Side-chain changes in a nanobody against a LysM domain-containing protein

The target was a LysM peptidoglycan-binding domain-containing protein from Porcincola intestinalis, possibly only part of it, with the sequence: MSTKAEIWLNANNDSDAFQIPVNPESIKMTYKGITTSIKLDSFGEILHKGKREAATISFSSFFPAVYGSFCAYKDFPTPLQCNKKMIDRMESKLPVHFVYCDNKKVKNVDIYAYITSYVPEEKGGDPGTIQYSVELKEARTVPLKVIVNGRVNVETTRLGNFSEVTTYTIKKKDTLYKIAKSYYKKNVKKQKKKLIAKNKSTLASWNKKYKKAKGKNKKKYIRDGAYRLLIGGSLTMP

The starting binder was a 112-residue nanobody: EVQLVESGGGLVQAGGSLRLSCVASGITISNSPYAWYRQPPGNERDWVATIGSYLELYADSVKGRFTVSRDNAKNTLYLQMNSLEPEDTATYYCWDNRRSIWGQGTLVTVSS

This is the structural model for those sequences.
């Protein structure tokens, strides 16, 4: 029963926990960057920069019909029960919480991901055992619902441990107070303070860029007390 | 044959502590994953914590206040609850997902 790791595929915000009975020999993590081209003013080279693509996780293992020393724990679900858990997770509209935890209690992988492929197979030499391969893709926050009129609402999946992120795009005549007031119904002064704290580095960056800006570029900023708000810039709502 | 029996609930003032126990019989809890759930009065059952051999997971509402543990020699799961709030008032259950077995539950009432 000696394994040095645990691998979990938890559904419904961890309320349906599932530790796989047999750890794979390896887990492949694939990371890719996205580059977007930027055209330079002086007819220079085109440079592409983009956001990192969602990571892909893939591995193969089996759901054993019979307990053996290769199993991570005893009293695991039957192969058919494990198979049902995998199919249900893949058909869910919620990502699984994928956790790889070692015997020193270090979470070497701790992400939310959708099962994008699950291929079970029974082989004739081991009745009842289900071989499988699985591929997962990291769940990312995507700004899919943008509300015009100064509010930006970023729709995320309903994850208990996956923070919902809402952003607001600065427009002409905004103030931090007005933004807080339009988004929250009460305790607006308190909520304005939270909004400032959440965006401390962004606001500082805009102030610094304003001081370096010249001519028309200074007109991209609006004044709100000690702050210069970049029109078209984004704030993260608390 | 297979039973999970929770105990340790009771009435406690806000800010207080309780330790819940879940004694298993007919099965061995060692190295198998188990969970704690709670059901507030008039509400649906909510997940609280999960324990494996190495991994512990907690609902956001209890992180830093609750600790899950087990004693394999006693075949018992524990939930240490500190800094209790009135919102923690619920019947607490331990859960074996493989067998779809709930315990009878133990009531915790947190007064303000």
């Amino acid at each position: 029963m000696s394994t040095k790791a645990e691998i979990w595929l938890n559904a419904n915000n961890d309320s349906d926990a599932f530790q796989i009975p047999v750890n794979p020999e390896s887990i492949k993590m694939t990371y890719k960057g996205i580059t977007t081209s930027i055209k330079l003013d002086s007819f220079g080279e085109i440079l592409h920069k983009g956001k990192r693509e969602a990571a892909t996780i893939s591995f193969s293992s089996f759901f054993p019909a019979v307990y053996g020393s290769f199993c991570a724990y005893k009293d695991f679900p039957t192969p058919l029960q494990c198979n049902k858990k995998m199919i249900d997770r893949m058909e869910s509209k919620l990502p699984v919480h994928f956790v790889y935890c070692d015997n020193k209690k270090v979470k070497n992988v701790d992400i939310y991901a959708y099962i994008t492929s699950y291929v079970p197979e029974e082989k004739g030499g081991d009745p009842g055992t289900i071989q499988y391969s699985v591929e997962l893709k990291e769940a990312r926050t995507v700004p899919l619902k943008v509300i015009v009129n100064g509010r930006v609402n970023v729709e995320t999946t309903r994850l208990g441990n996956f923070s919902e992120v809402t952003t607001y795009t600065i427009k002409k005549k905004d103030t931090l107070y007005k933004i807080a007031k339009s988004y929250y119904k009460k305790n607006v002064k308190k909520q304005k303070k939270k909004l400032i704290a959440k965006n401390k580095s962004t606001l500082a960056s805009w102030n610094k860029k304003y001081k370096k800006a010249k001519g028309k570029n200074k007109k991209k900023y609006i004044r709100d007390g000690a702050y210069r708000l970049l029109i078209g810039g984004s704030l993260t709502m608390p | 044959e297979v039973q999970l029996v929770e105990s340790g609930g009771g009435l406690v003032q806000a800010g207080g502590s309780l330790r819940l126990s879940c004694v298993a019989s007919g099965i061995t809890i060692s190295n198998s994953p188990y969970a704690w759930y709670r059901q507030p009065p008039g509400n649906e059952r909510d997940w609280v914590a999960t324990i494996g051999s190495y991994l512990e997971l907690y609902a956001d509402s209890v992180k830093g206040r609750f600790t899950v543990s087990r004693d394999n020699a006693k075949n018992t799961l524990y939930l240490q609850m500190n800094s209790l709030e009135p919102e923690d008032t619920a019947t607490y259950y331990c859960w074996d997902n493989r067998r779809s077995i709930w315990g009878q539950g133990t009531l915790v009432t947190v007064s303000s």

Residues are numbered sequentially along each chain, not by an antibody scheme. All structures and binding outcomes were computed, and none was measured.

The site comprised target strands bearing E6, W8, A17, H97, V99 and C101, with their neighbouring loops. In the starting model, the binder's CDR2 formed backbone hydrogen bonds to target E6 through S53, Y54 and L55. CDR1 met target W8, Y73 and K74, CDR3 formed salt bridges with target D75, and framework W47 rested against target D14 and S15. Each variant was built from and compared with the parent, meaning the best design at that point. Edits always refer to the binder.

1. The Y54K variant was predicted to bind far more weakly than the parent. In CDR2, Y54 had lain against target K4, A5, E6, D102, N103 and K105, whereas the lysine variant could not be placed reliably on the target. A flexible cation may have been a poor substitute for a broad ring between target lysines, although no dependable contacts were available to confirm this. The edit was discarded.

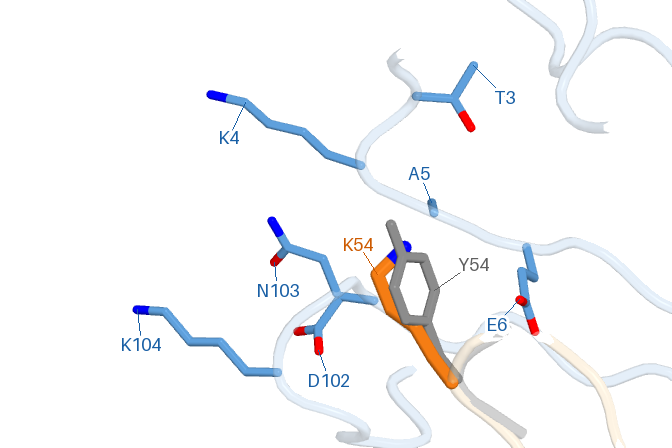
Y54K laid onto the parent's pose near target K4, E6, D102 and N103, with the old side chain in gray, the new one in orange and target residues in blue. The close-ups each come from a single predicted structure, whose polar contacts are dashed; the description keeps to bonds found in a majority of the models.

2. With L57M, modelled binding held steady. This CDR2 side chain exchanged its contact with target D14 for one with W8, and binder Y54 gained a hydrogen bond to the backbone of target K4. One aliphatic side chain apparently served about as well as the other, and the parent was retained.

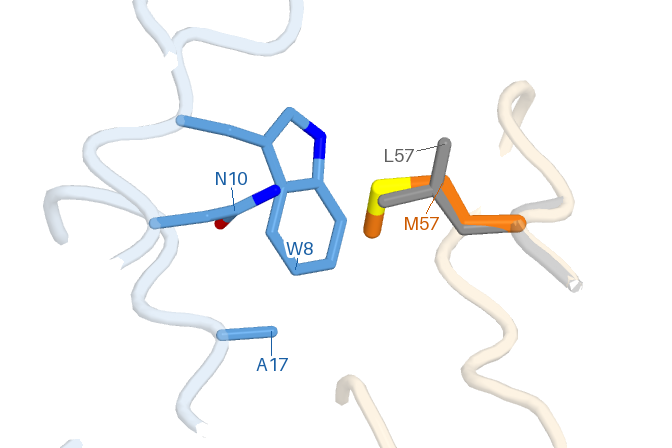
L57M near target W8, N10 and A17, with the old binder laid onto the new pose.

3. Together, the CDR2 edits S53N, Y54S and E56K made predicted binding weaker. N53 touched target E6 but lacked the backbone hydrogen bond of S53. S54 gained a further hydrogen bond to E6, yet otherwise touched only K105, while binder L55 lost target K107. Position 56 had no persistent contact before or after. Removing the tyrosine's broad surface was a plausible cause, but the effects could not be separated, and none of the edits was kept.

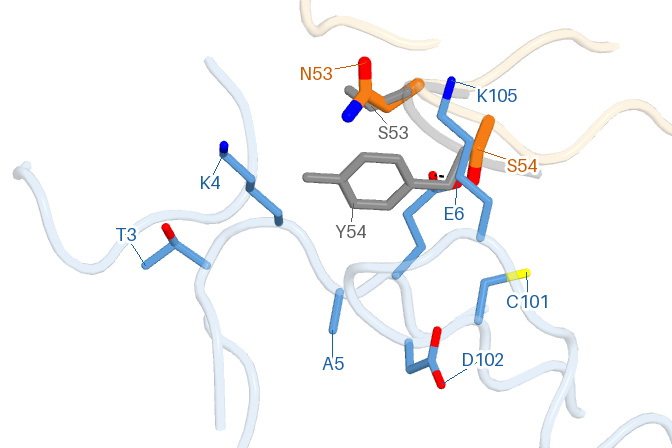
Y54S and S53N near target K4, E6, D102 and K105.

4. The S53A variant was expected to bind more strongly than the parent. Alanine preserved the backbone hydrogen bond to target E6, which needs no side-chain hydroxyl, and binder Y54 lost its contact with target A5. These contacts did not explain the gain, though shedding a polar group with no partner on the target may have helped. This variant became the parent.

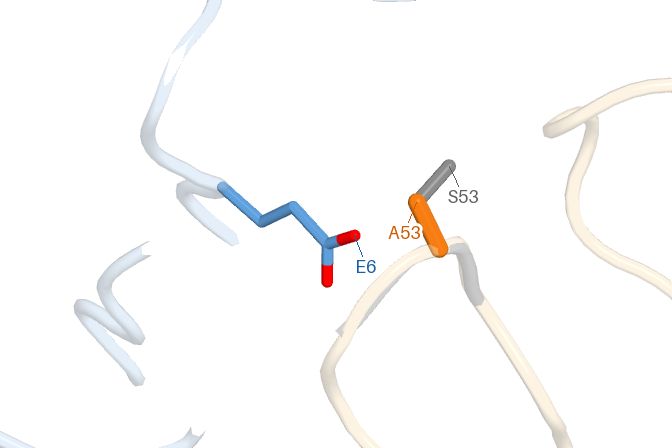
S53A beside target E6.

5. With Y54M, binding fell steeply in the model. Methionine kept the backbone hydrogen bond to target E6 and most of the tyrosine's neighbours, losing K4 while reaching T3 and C101. Binder L55, however, lost its own contact with C101. Such modest changes did not readily account for so large a drop, though the rigid ring may have helped seat the loop in this pose. The edit was dropped.

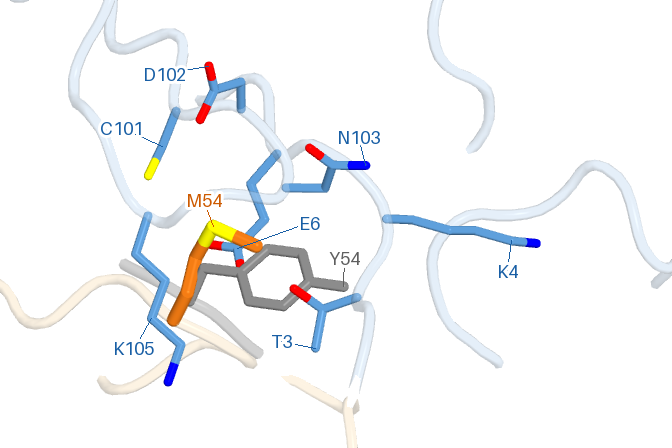
Y54M among target T3, K4, E6, C101 and K105.

6. L57F made predicted binding stronger. Where leucine had touched only target D14, phenylalanine also reached W8, H97 and V99. The pose shifted: binder L55 came against target E6, Y54 left target D102 and N103, and framework Y37 lost a hydrogen bond to the backbone of target S15. The ring probably covered this aromatic and nonpolar patch more fully than leucine or methionine could, outweighing those losses. The edit was carried forward alongside S53A.

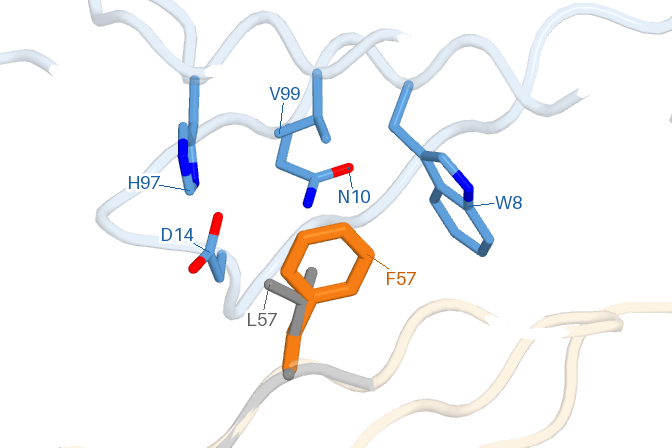
L57F near target W8, D14, H97 and V99, with the old binder laid onto the new pose.

7. The Y54M variant of this new parent was predicted to bind on par with it. Here the tyrosine touched target C101 and K105 and formed its backbone hydrogen bond to E6. Methionine preserved these and added contact with A5 and E6, while binder L55 lost E6. The contrast with variant 5 suggested that, with F57 present and the pose shifted, the interface depended less on the ring at 54. Y54 was retained.

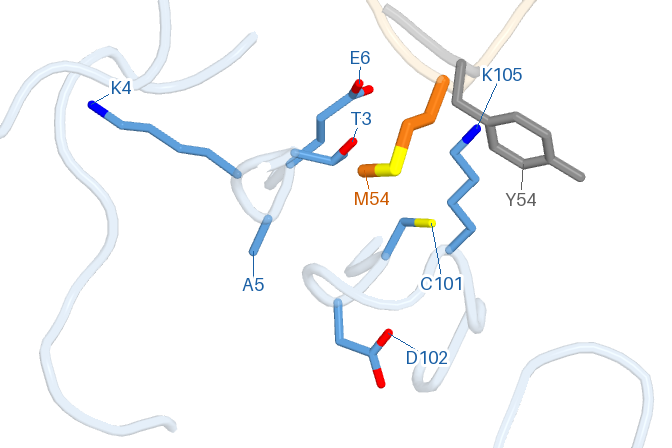
Y54M near target A5, E6, C101 and K105, with the old binder laid onto the new pose.

8. With T50M, G52Y and F57W combined, computed binding dropped sharply, and no dependable pose emerged. In the parent's CDR2, T50 had contacted target W8 and A17, G52 had grazed E6 and W8, and F57 had covered the patch from W8 to V99. Every edit added bulk around W8, so crowding was a reasonable inference, though no single edit could be blamed. All were discarded.

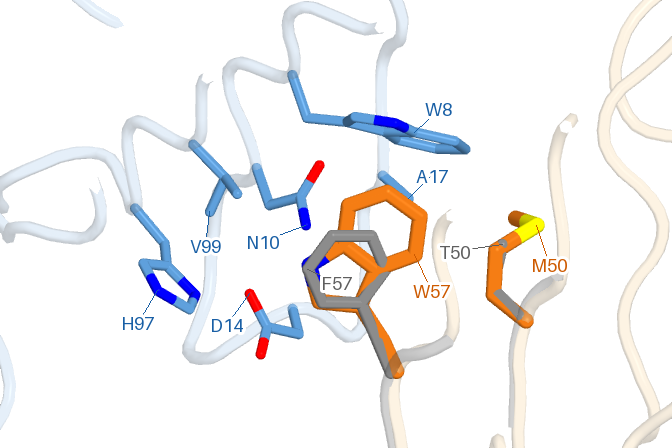
F57W and T50M laid onto the parent's pose near target W8, A17, H97 and V99.

9. P33E made predicted binding much weaker. The CDR1 proline had sat against target W8 and Y73, and glutamate retained only W8. Binder S32 also lost its hydrogen bond to the backbone of target K74, although L55 gained contact with W8. A carboxylate against an aromatic surface, shedding water without a compensating charge, was probably unfavourable. The parent was unchanged.

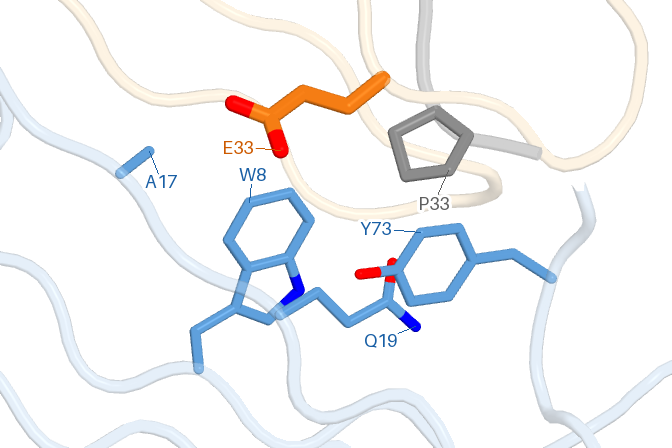
P33E near target W8, A17, Q19 and Y73.

10. The variant carrying S32G, R98G and S100Q was expected to bind about as well as the parent. G32 gave up the hydrogen bond to target K74 and only brushed Y73. In CDR3, G98 kept little of the arginine's contact with target D75, but neighbouring R99 gained contact there. Position 100 had no lasting contact in either form. The side chains at 32 and 98 therefore seemed dispensable, unless the edits offset one another. None was adopted.

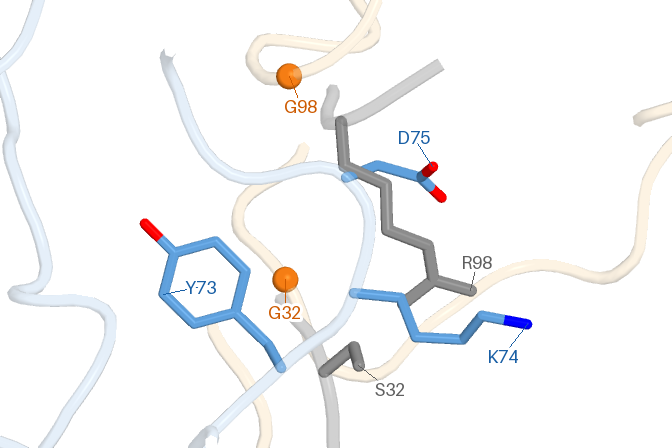
R98G and S32G near target Y73, K74 and D75.

11. With I51L, modelled binding was essentially unchanged. Neither isoleucine nor leucine at this CDR2 position made sustained contact with the target, so exchanging the isomers presumably left the binding surface intact. I51 stayed.

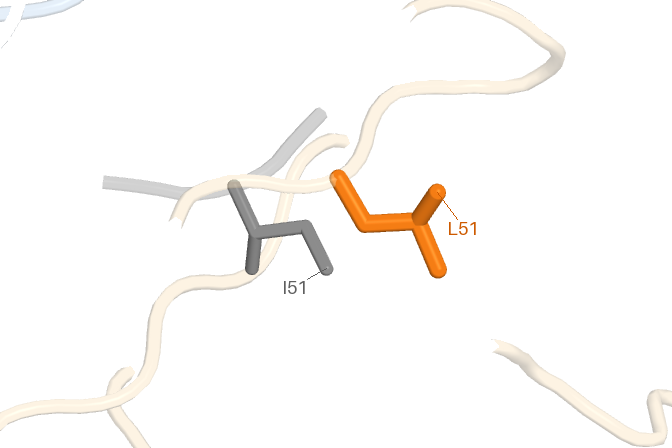
I51L, with no target residue close enough to be drawn.

12. S32E made no real difference to predicted binding. Glutamate lost the serine's hydrogen bond to the backbone of target K74, rested against Y73 and brought its charge close to D75. Either the new contact balanced the lost bond and the repulsion, or this CDR1 position contributed little. The edit was not kept.

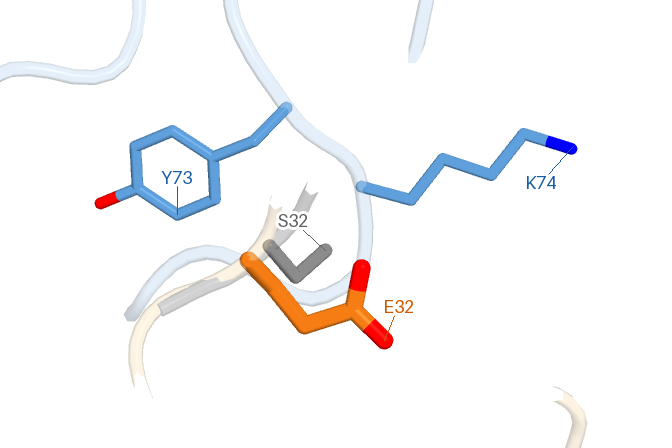
S32E beside target Y73 and K74.

13. The variant combining S32G, G52A and Y54R was predicted to bind far more weakly than the parent. G32 again lost the bond to target K74, and A52 pressed against W8. R54 left C101 but formed a salt bridge with E6 and a hydrogen bond to the K4 backbone. Meanwhile, binder T50 lost W8, L55 lost its backbone hydrogen bond to E6, and F57 lost V99. Since S32G had been tolerated in variant 10, the added methyl at 52 or the cation at 54 more likely unseated CDR2. The set was discarded.

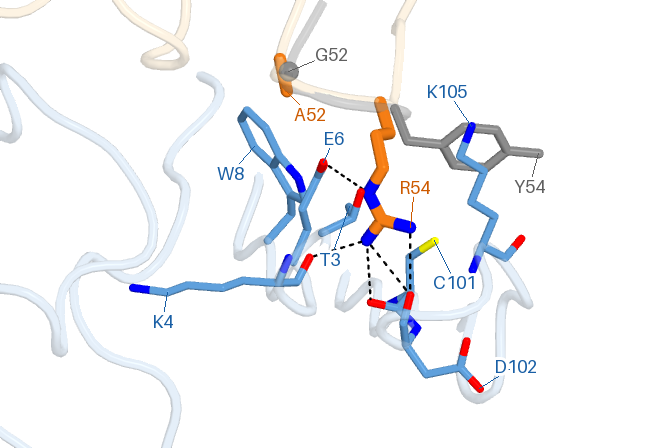
Y54R and G52A near target K4, E6, W8 and K105.

14. With S32D, binding stayed level in the model. Aspartate kept the hydrogen bond to the backbone of target K74, added one to the backbone of D75 and lay against that residue. It also placed like charges together, and binder D96 now sat near D75 as well. Repulsion may have cancelled the added bonding, and S32 was retained.

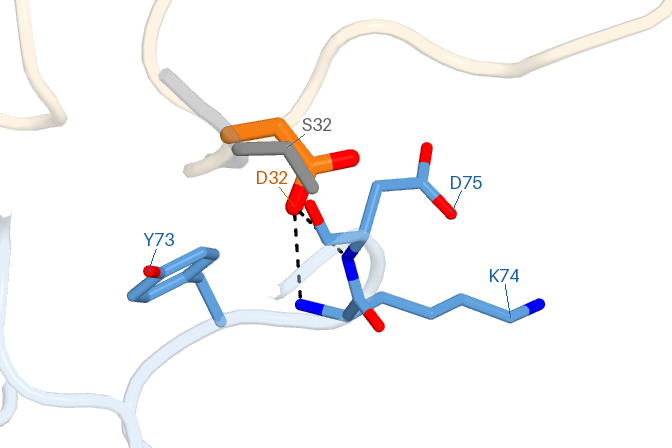
S32D beside target Y73, K74 and D75.

15. S32A left predicted binding much the same. Alanine traded the hydrogen bond to target K74 for contact with Y73. Taken with the glycine, glutamate and aspartate results, this suggested that position 32 was permissive and that losing its bond was unlikely to explain variant 9. The parent again stood.

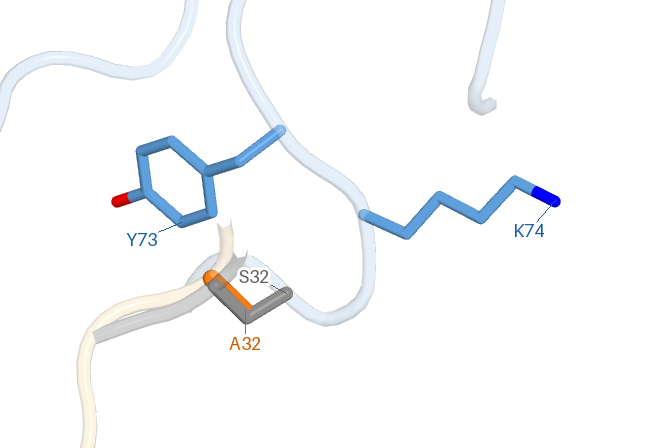
S32A beside target Y73 and K74.

16. The variant carrying P33M, Y54L and R98G was predicted to bind more strongly than the parent. M33 kept target W8 and exchanged Y73 for A17, while binder T50 lost both W8 and A17. L54 contacted target T3, E6, C101 and N103, with backbone hydrogen bonds to E6 and K105. Binder L55 gained K107 but lay less closely against E6, and G98 hardly reached D75. Nonpolar side chains at 33 and 54 plausibly fitted these surfaces well, but no edit was isolated, so the gain belonged to the set. All three were kept.

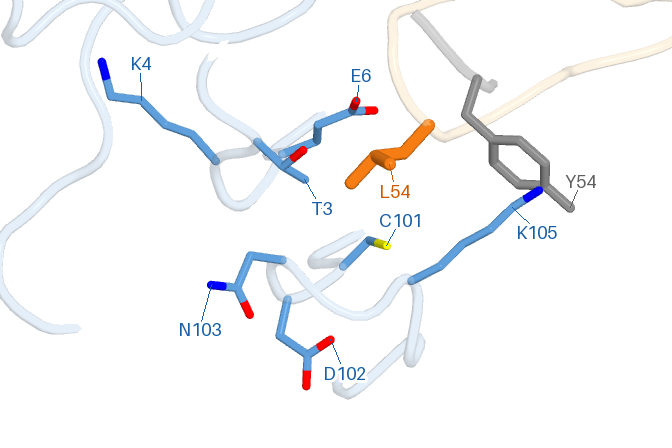
Y54L among target T3, E6, C101, N103 and K105.

Variant 16 was the best design overall, carrying P33M, S53A, Y54L, L57F and R98G. It was predicted to bind far more strongly than the starting nanobody, with a confidently modelled interface. Its sequence was: EVQLVESGGGLVQAGGSLRLSCVASGITISNSMYAWYRQPPGNERDWVATIGALLEFYADSVKGRFTVSRDNAKNTLYLQMNSLEPEDTATYYCWDNGRSIWGQGTLVTVSS

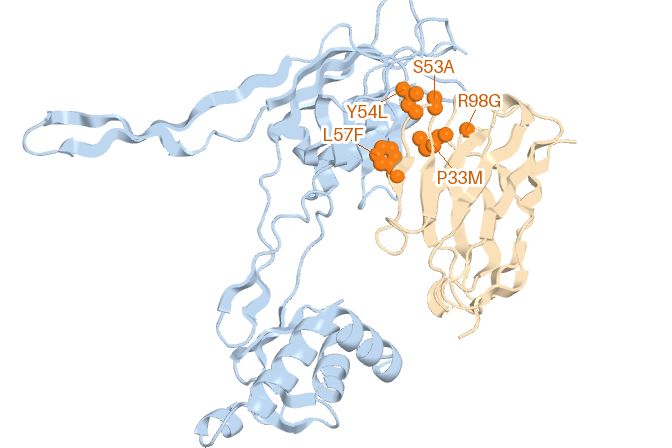
The final complex, with the target in pale blue, the binder in pale orange and side chains that differ from the start as orange spheres.

The predictions favoured an interface centred on CDR2, with the backbone of binder residues 53 to 55 hydrogen-bonded to target E6. The clearest preferences were for alanine over serine at 53 and for phenylalanine at 57, covering target W8, D14, H97 and V99. Position 54 suited a sizeable uncharged side chain, with tyrosine preferred to methionine until F57 was present, and leucine appearing in the best combination. Nonpolar residues at 33 and 55 met target W8 and A17, and V99, C101 and K107, respectively. Around this core, the final model placed binder W47 against target D14 and S15, bonded N31 and S32 to the K74 backbone, and paired binder E56, D60 and R99 with target K105, R158 and D75. Of these outer positions only 32 was varied alone, and it accepted small and acidic residues alike.

The predictions argued against glutamate at 33 and lysine at 54. Less certainly, because the edits came in groups, they also disfavoured serine or arginine at 54, enlarging G52, and adding bulk at several positions around target W8 at once. Overall, they favoured well-fitted nonpolar side chains and intact CDR2 backbone bonding over additional charged contacts.